# Nanobody variants against a Chloroflexota general stress protein 17M-like domain

The target is the general stress protein 17M-like domain-containing protein from Chloroflexota.

Target sequence: MSTYQNPNPQQTPIVAGVFQSENQAKVAVDELRKHNFAHDQIGVAIPEKSQVDSLSQDFMKLGVPQQQASYYESEFNSGHIVVSVRPDGREGEAEHILRDSGGYDQGEKKMGEEPPMKNEGER

Starting nanobody, numbered sequentially along the chain: EVQLVESGGGLVQPGGSLRLSCAASGFKFDGYPMSWVRQAPGKGLEWVATILQTGFIKDYVDSVKGRFTISRDNAKKSLYLQMNSLRAEDTAVYYCAKLNPLGGEIEYRGQGTLVTVSS

Predicted structure:
């Protein structure tokens, strides 16, 4: 899970993960709630009939760098769910719960995907 | 412009029922989680219930669980709260709230509808 280093410490960091199904997102939300993250600390962006192209702008307002915000928007537009947490000092716990529930982030990768087939013809 | 208009409040006896409605406009209703929050006289806002965009995930504050049901009709851009077995402690102004899907905080709330539970 990438940590977003905020050059201005005025923003509470947001921890987010991408999920391939609403059932996986539900597991994550339920675990966060079990661990006393309040509902107003948990965001869920579900790609369905929504034509809102401002997901990346909303993430940038929360202090997410543009590249990462664009990644979340790209995943959302591909049909994937984004769960985000205002961690209030519990960043590591939130990251752990999201990852253990099947969440992934840019650069961590490829949970549930295999690497490209090997190119064994080359030496 | 975002608008949330609550209705259905009123005076009701303890044990009674009310159904609150919230008509939404000015945004893509089905893209946002929604909540009911309430404010008793002289007190701060209290979270009551949240429903996620598809209605698949709902949750409630413990004091209303089993008595209140949140629902949404995305085709009608409407949010509802069915309140049963009302108690005097449920007396409050109830607000429909549009939540940020990324942080979970309230982005907008309506003007509210007053529910008074009294003999």
């Amino acid at each position: 899970m990438s940590t977003y280093q905020n050059p201005n410490p005025q923003q509470t960091p947001i921890v987010a993960g991408v999920f391939q199904s609403e059932n996986q997102a539900k597991v994550a939300v339920d675990e966060l709630r079990k661990h006393n993250f309040a509902h107003d600390q948990i965001g869920v962006a579900i790609p369905e009939k929504s034509q809102v192209d401002s997901l990346s702008q909303d993430f940038m307002k929360l202090g997410v760098p543009q590249q990462q915000a664009s990644y979340y928007e790209s995943e959302f537009n591909s049909g994937h769910i984004v769960v985000s947490v205002r961690p209030d000092g519990r960043e590591g716990e939130a990251e752990h719960i999201l990852r253990d529930s099947g969440g992934y982030d840019q650069g961590e990768k490829k949970m549930g995907e295999e690497p490209p087939m090997k190119n064994e013809g080359e030496r | 412009e975002v608008q949330l208009v609550e209705s259905g409040g009123g005076l009701v006896q303890p044990g009674g029922s009310l159904r609150l409605s919230c008509a939404a406009s000015g945004f893509k209703f089905d893209g946002y989680p929604m909540s009911w929050v309430r404010q008793a006289p002289g007190k701060g806002l209290e979270w009551v219930a949240t429903i996620l965009q598809t209605g698949f995930i709902k949750d409630y504050v413990d004091s209303v669980k089993g008595r209140f049901t949140i629902s949404r009709d995305n085709a009608k851009k409407s949010l509802y709260l069915q309140m049963n077995s009302l108690r005097a402690e449920d007396t409050a102004v109830y607000y429909c709230a549009k939540l940020n899907p990324l942080g979970g905080e309230i982005e907008y709330r309506g003007q509210g509808t007053l529910v008074t539970v009294s003999s």

All structures and outcomes here are computed predictions, not measurements, and real binding may differ.

## 1. L102H

L102H, in the binder's CDR3, is predicted to be deleterious relative to the start. Leucine rests against the target's helical residues L55 and F59, and its backbone hydrogen-bonds to target S84. With histidine, the complex cannot be modelled reliably. A rigid, polar ring may fit this hydrophobic patch poorly, and the start remains the working design.

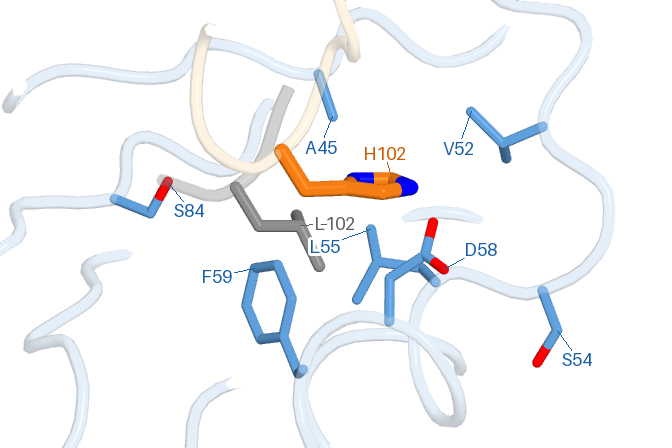
L102H near target L55, F59 and S84, with the old side chain in gray, the new one in orange and target residues in blue. Only one of the repeated predictions is pictured each time, with dashes for its possible hydrogen bonds; only those that persist from model to model count as bonds in the text.

## 2. Q53V

In CDR2, Q53V is predicted to be deleterious and is dropped. Glutamine hydrogen-bonds to the backbone of target strand residue V44 and lies against target I46. The valine variant has no dependable placement, perhaps because its short, branched side chain offers neither the reach nor the polar tip of glutamine.

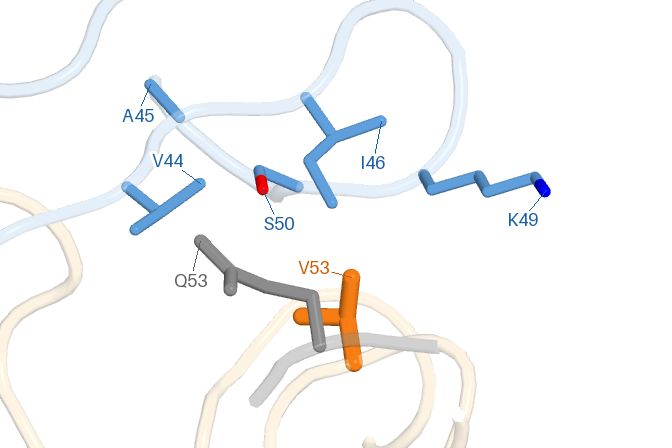
Q53V with target V44, I46, K49 and S50.

## 3. Q53L

The prediction for Q53L is strongly deleterious. Leucine is closer to glutamine in size and could in principle cover target I46, but its side chain cannot hydrogen-bond to the V44 backbone. No trustworthy complex emerges, which suggests that similar bulk is not enough.

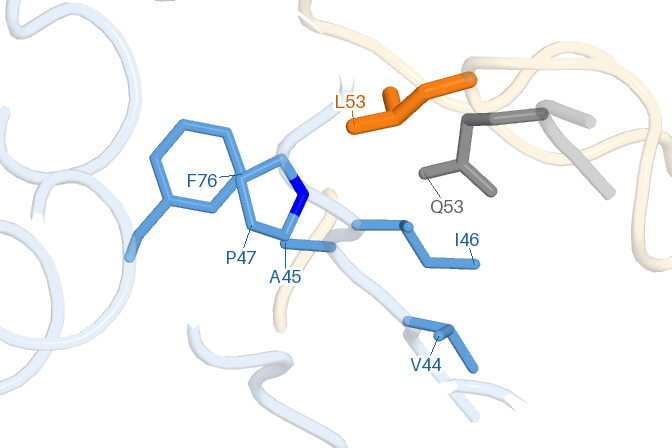
Q53L beside target V44, I46, P47 and F76.

## 4. Q53F

Q53F is also predicted to be strongly deleterious. A large nonpolar ring replaces the flexible amide beside target V44 and I46, and the binding mode becomes uncertain. Crowding may add to the loss of polarity, so the working design keeps Q53.

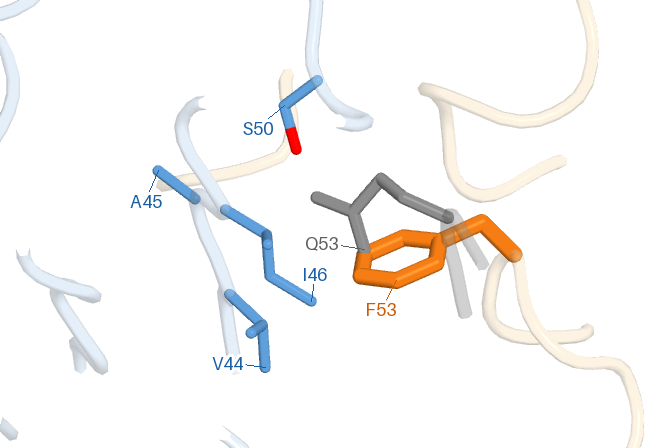
Q53F alongside target V44, A45, I46 and S50.

## 5. T54E

At the next CDR2 position, T54E is expected to be strongly deleterious and is rejected. Threonine touches and hydrogen-bonds to E22 on a target helix, whereas the glutamate variant gives no reliable arrangement. The likely cause is that a hydroxyl donor gives way to a longer, negatively charged side chain facing another carboxylate.

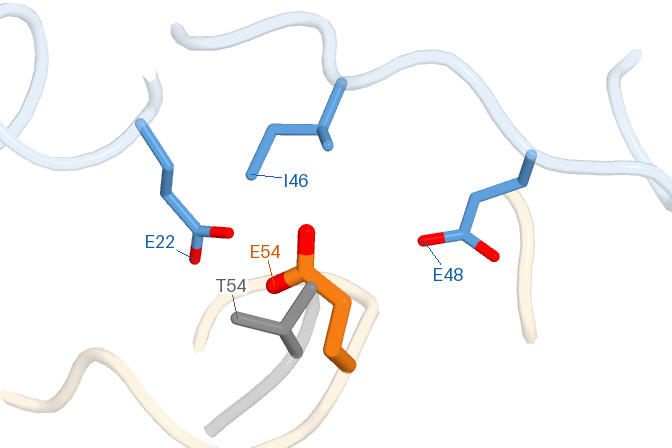
T54E with target E22, I46 and E48.

## 6. Q53M

This step, Q53M, is predicted to be strongly deleterious. Methionine roughly matches glutamine in length and flexibility but lacks the amide that bonds to target V44, and the complex again cannot be placed with confidence. Four nonpolar replacements of different shapes all fare worse, pointing to a need for polarity at binder position 53.

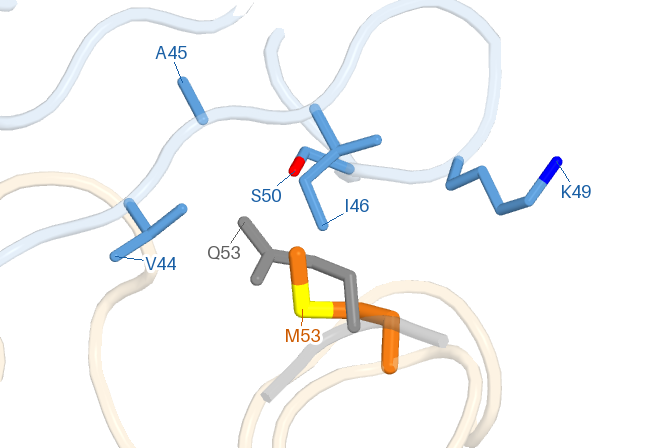
Q53M near target V44, I46, K49 and S50.

## 7. L102T

L102T is predicted to be neutral, so the start is retained. Threonine still touches target F59 and trades leucine's contacts with L55 and S84 for packing and a hydrogen bond with target D58. Elsewhere, binder T54 meets target K49, binder D59 leaves target H39, and binder Q53 loses its bond to V44.

The gains plausibly offset the losses. That particular Q53 bond also appears dispensable here, so it may not be the whole reason glutamine is favored.

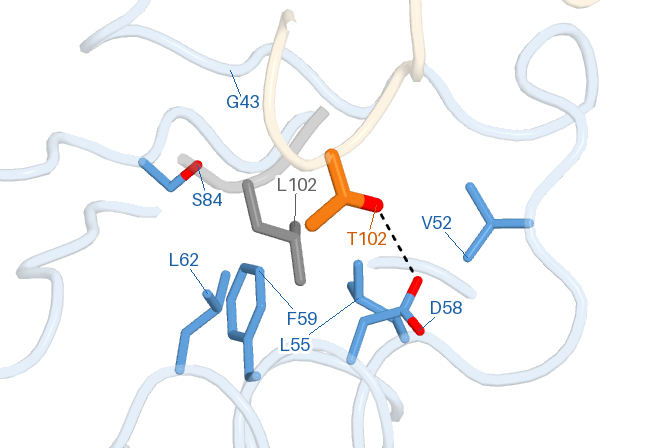
L102T among target L55, D58, F59, L62 and S84.

## 8. D30S

D30S, in CDR1, is predicted to be beneficial and enters the working design. Aspartate only grazes target loop residues E48 and K49, while serine hydrogen-bonds to E48. Replacing a negative charge with a donor next to this glutamate probably turns a repulsion into an attraction. Binder framework residue W47 also gains contact with target R33, and binder F56 with target N23, while binder D59 parts from target H39.

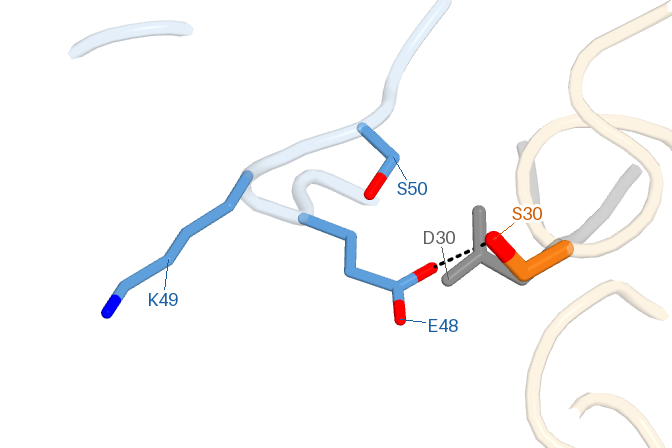
D30S beside target E48, K49 and S50.

## 9. L52Y

The CDR2 change L52Y is predicted to be strongly beneficial and is carried forward with S30. Both leucine and tyrosine sit against target V44, and the only added contact is between binder I57 and target helix residue V29. CDR2 may settle more snugly, but the contacts do not account for so large a gain.

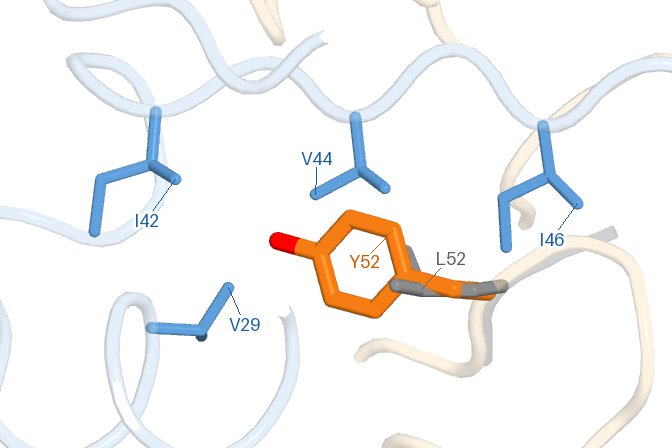
L52Y with target V29, I42, V44 and I46.

## 10. P33S

Against the D30S/L52Y working design, P33S is predicted to be deleterious. Proline and serine at this CDR1 position both make only glancing contact with target V44, so the contacts leave the result unexplained. Proline, which stays, may supply a backbone restraint that serine gives up with nothing in return.

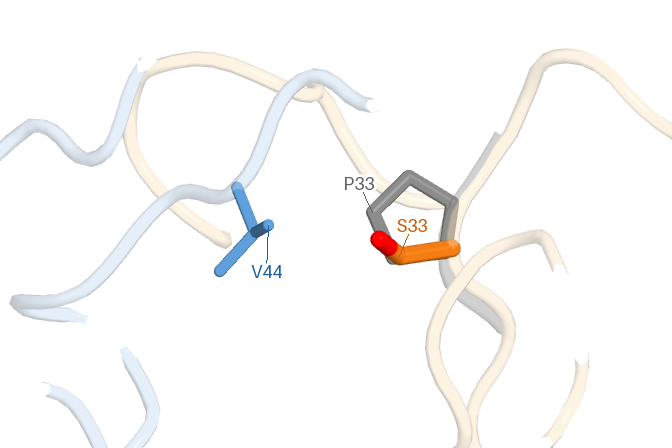
P33S next to target V44.

## 11. P33D

A strongly deleterious effect is predicted for P33D. Where proline just brushes target V44, aspartate leaves the complex without a credible geometry. Burying a charge beside a nonpolar strand residue could be costly, in addition to any loss of rigidity.

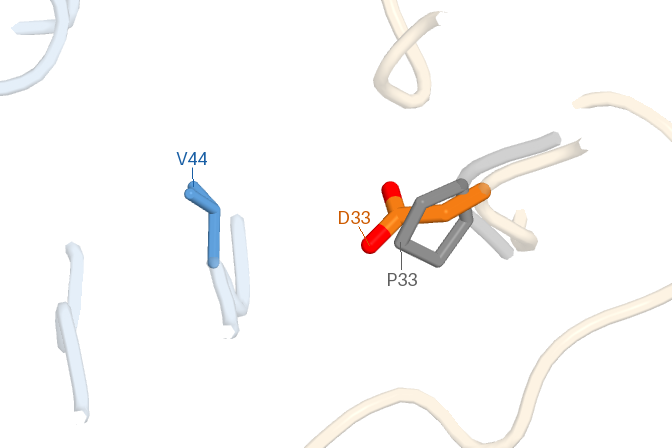
P33D with target V44.

## 12. D59Y

D59Y, in CDR2, comes out neutral in the prediction and is not adopted. Aspartate lies against target R33 and forms a salt bridge with it. Tyrosine instead stretches along V29, D30 and R33 of that helix, hydrogen-bonding to both the backbone and the side chain of target D30. This broader contact seems to balance losing the salt bridge and the contact between binder I57 and target V29.

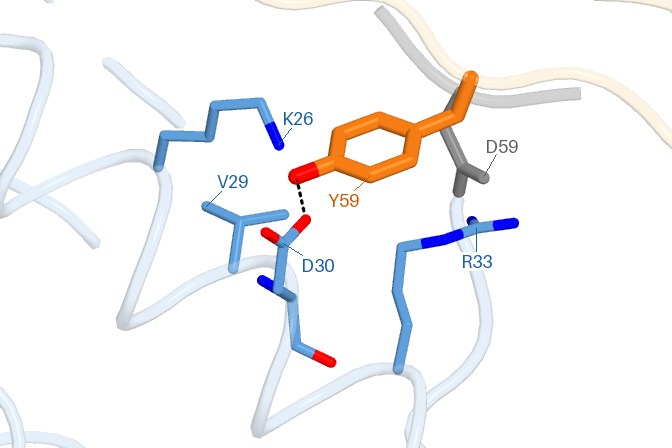
D59Y alongside target K26, V29, D30 and R33.

## 13. G103T

G103T, in CDR3, is predicted to be beneficial and joins the working design. Glycine scarcely reaches target D40, Q41, I42 and R86, whereas threonine packs against target helix residue L62. Binder E105 gains a salt bridge to target R86, and binder K28 shifts from target S50 to Q51. The branched side chain may both add nonpolar contact and steady the loop so that E105 can pair.

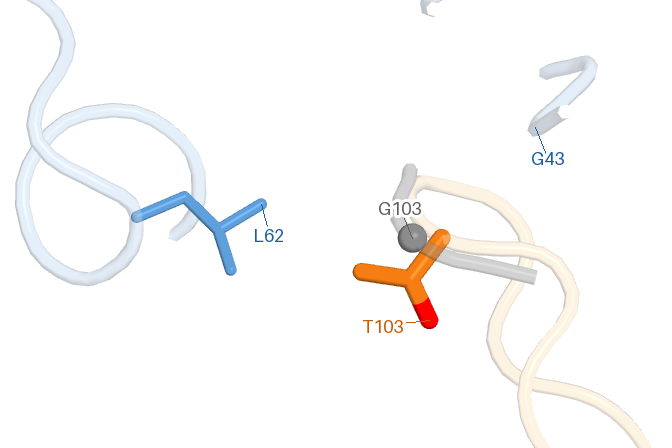
G103T near target G43 and L62.

## 14. K28S

Relative to D30S/L52Y/G103T, the CDR1 change K28S is predicted to be neutral. Lysine leans on target loop residue Q51, while serine makes no lasting contact with the target. That interaction apparently contributes little, though K28 is retained.

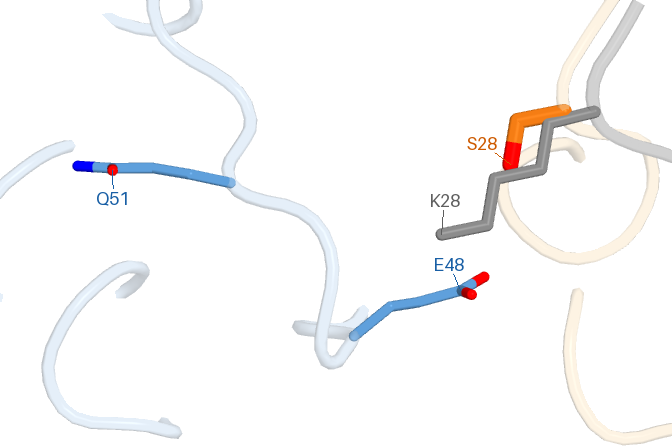
K28S with target E48 and Q51.

## 15. P33N

The predicted effect of P33N is neutral, and proline stays. Unlike proline, which hardly meets target V44, asparagine hydrogen-bonds to its backbone. Binder Q53 moves its own bond from the V44 backbone to that of target I46, and binder Y52 picks up target V29. These interactions may repay the loss of proline in a way that serine and aspartate do not.

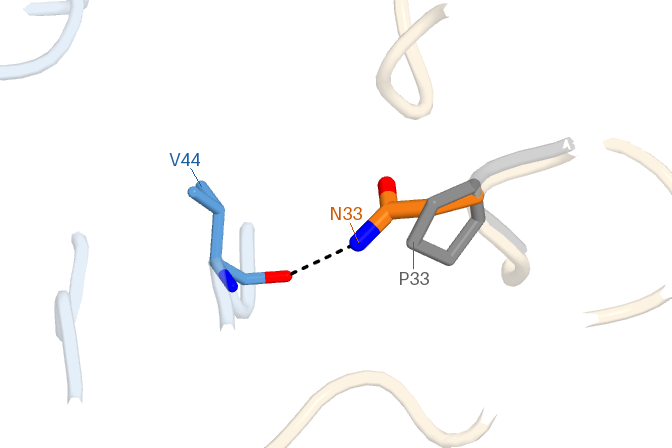
P33N beside target V44.

## 16. T54S

T54S is expected to be neutral, leaving the working design unchanged. Serine preserves the hydrogen bond to target E22 but loses threonine's packing against it. Together with T54E, this suggests that a small hydroxyl donor matters more than the methyl group.

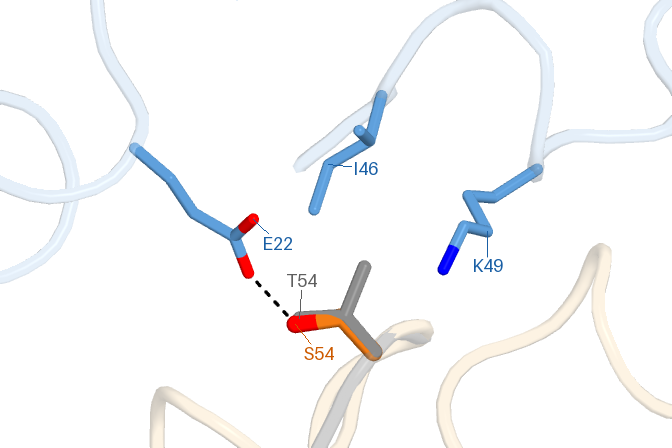
T54S near target E22, I46 and K49.

## 17. Y52V

Y52V is predicted to be neutral, so tyrosine is kept. Valine maintains the contact with target V44 and adds one with target I46. Binder T54 also reaches I46, while binder K28 loses target Q51. An aromatic ring therefore seems unnecessary in this background, and why leucine fares so much worse than tyrosine in step 9 remains unclear.

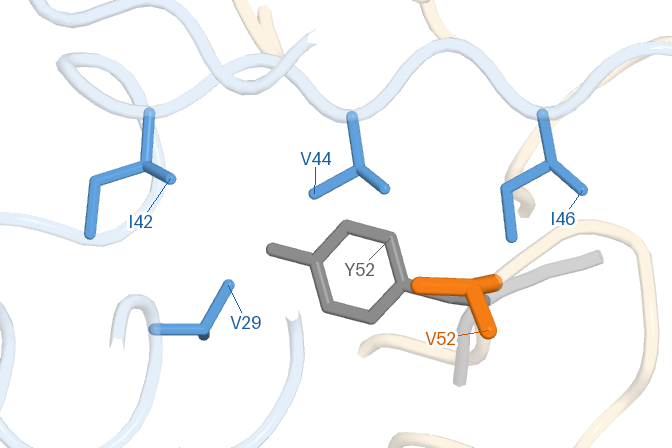
Y52V among target V29, I42, V44 and I46.

## 18. P101M

In CDR3, P101M is predicted to be neutral and is not carried forward. Both residues form a backbone-to-backbone hydrogen bond with target V44. Methionine adds contact with target A45 for no net gain, implying that this position works mainly through its main chain.

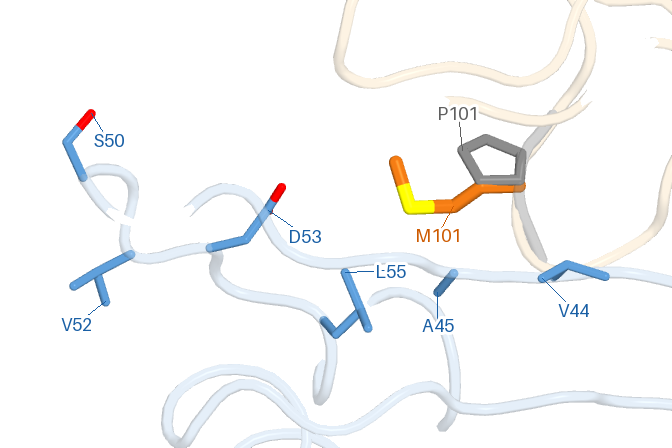
P101M with target V44, A45, V52 and L55.

## The resulting design

The best design overall is D30S/L52Y/G103T. Together these changes are predicted to be strongly beneficial relative to the start, and the interface is modelled with confidence.

Final sequence: EVQLVESGGGLVQPGGSLRLSCAASGFKFSGYPMSWVRQAPGKGLEWVATIYQTGFIKDYVDSVKGRFTISRDNAKKSLYLQMNSLRAEDTAVYYCAKLNPLTGEIEYRGQGTLVTVSS

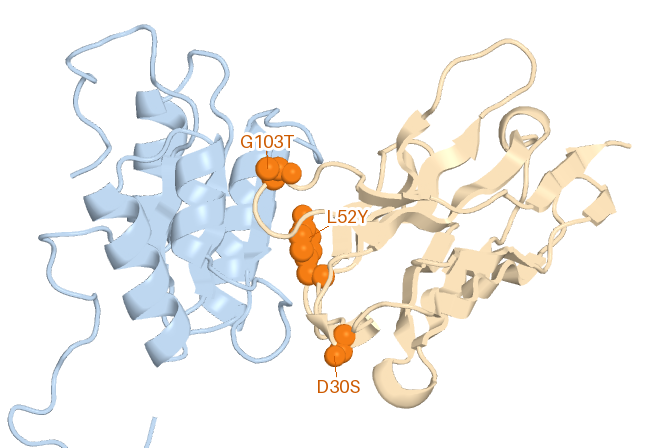
The whole final complex, with the target in pale blue, the binder in pale orange and the side chains changed by D30S/L52Y/G103T as orange spheres.

## What this target wants from a binder

The predictions favor a binder that hydrogen-bonds to the target's strand backbone at V44 and packs against the helices nearby. Binder Q53 and the main chain of P101 supply those bonds, and in the final model Q53 also touches target I46 and K49 and hydrogen-bonds to S50. Glutamine is preferred at 53 over every nonpolar residue tried, while 101 accepts proline or methionine. Close by, binder position 52 suits tyrosine or valine, and 33 suits proline or asparagine.

Along the target helix spanning E22 to R33, the favored binder has a small hydroxyl side chain at 54, hydrophobic packing from W47, F56 and I57, and aspartate or tyrosine at 59. At the target's L55, F59 and L62 patch, leucine or threonine serves at binder position 102, and threonine is preferred to glycine at 103, with binder E105 pairing with target R86. Facing target E48, serine is favored at binder position 30, whereas the lysine at 28 appears optional.

The predictions argue against acidic side chains at binder positions 30, 33 and 54, nonpolar ones at 53, leucine at 52, serine at 33 and histidine at 102.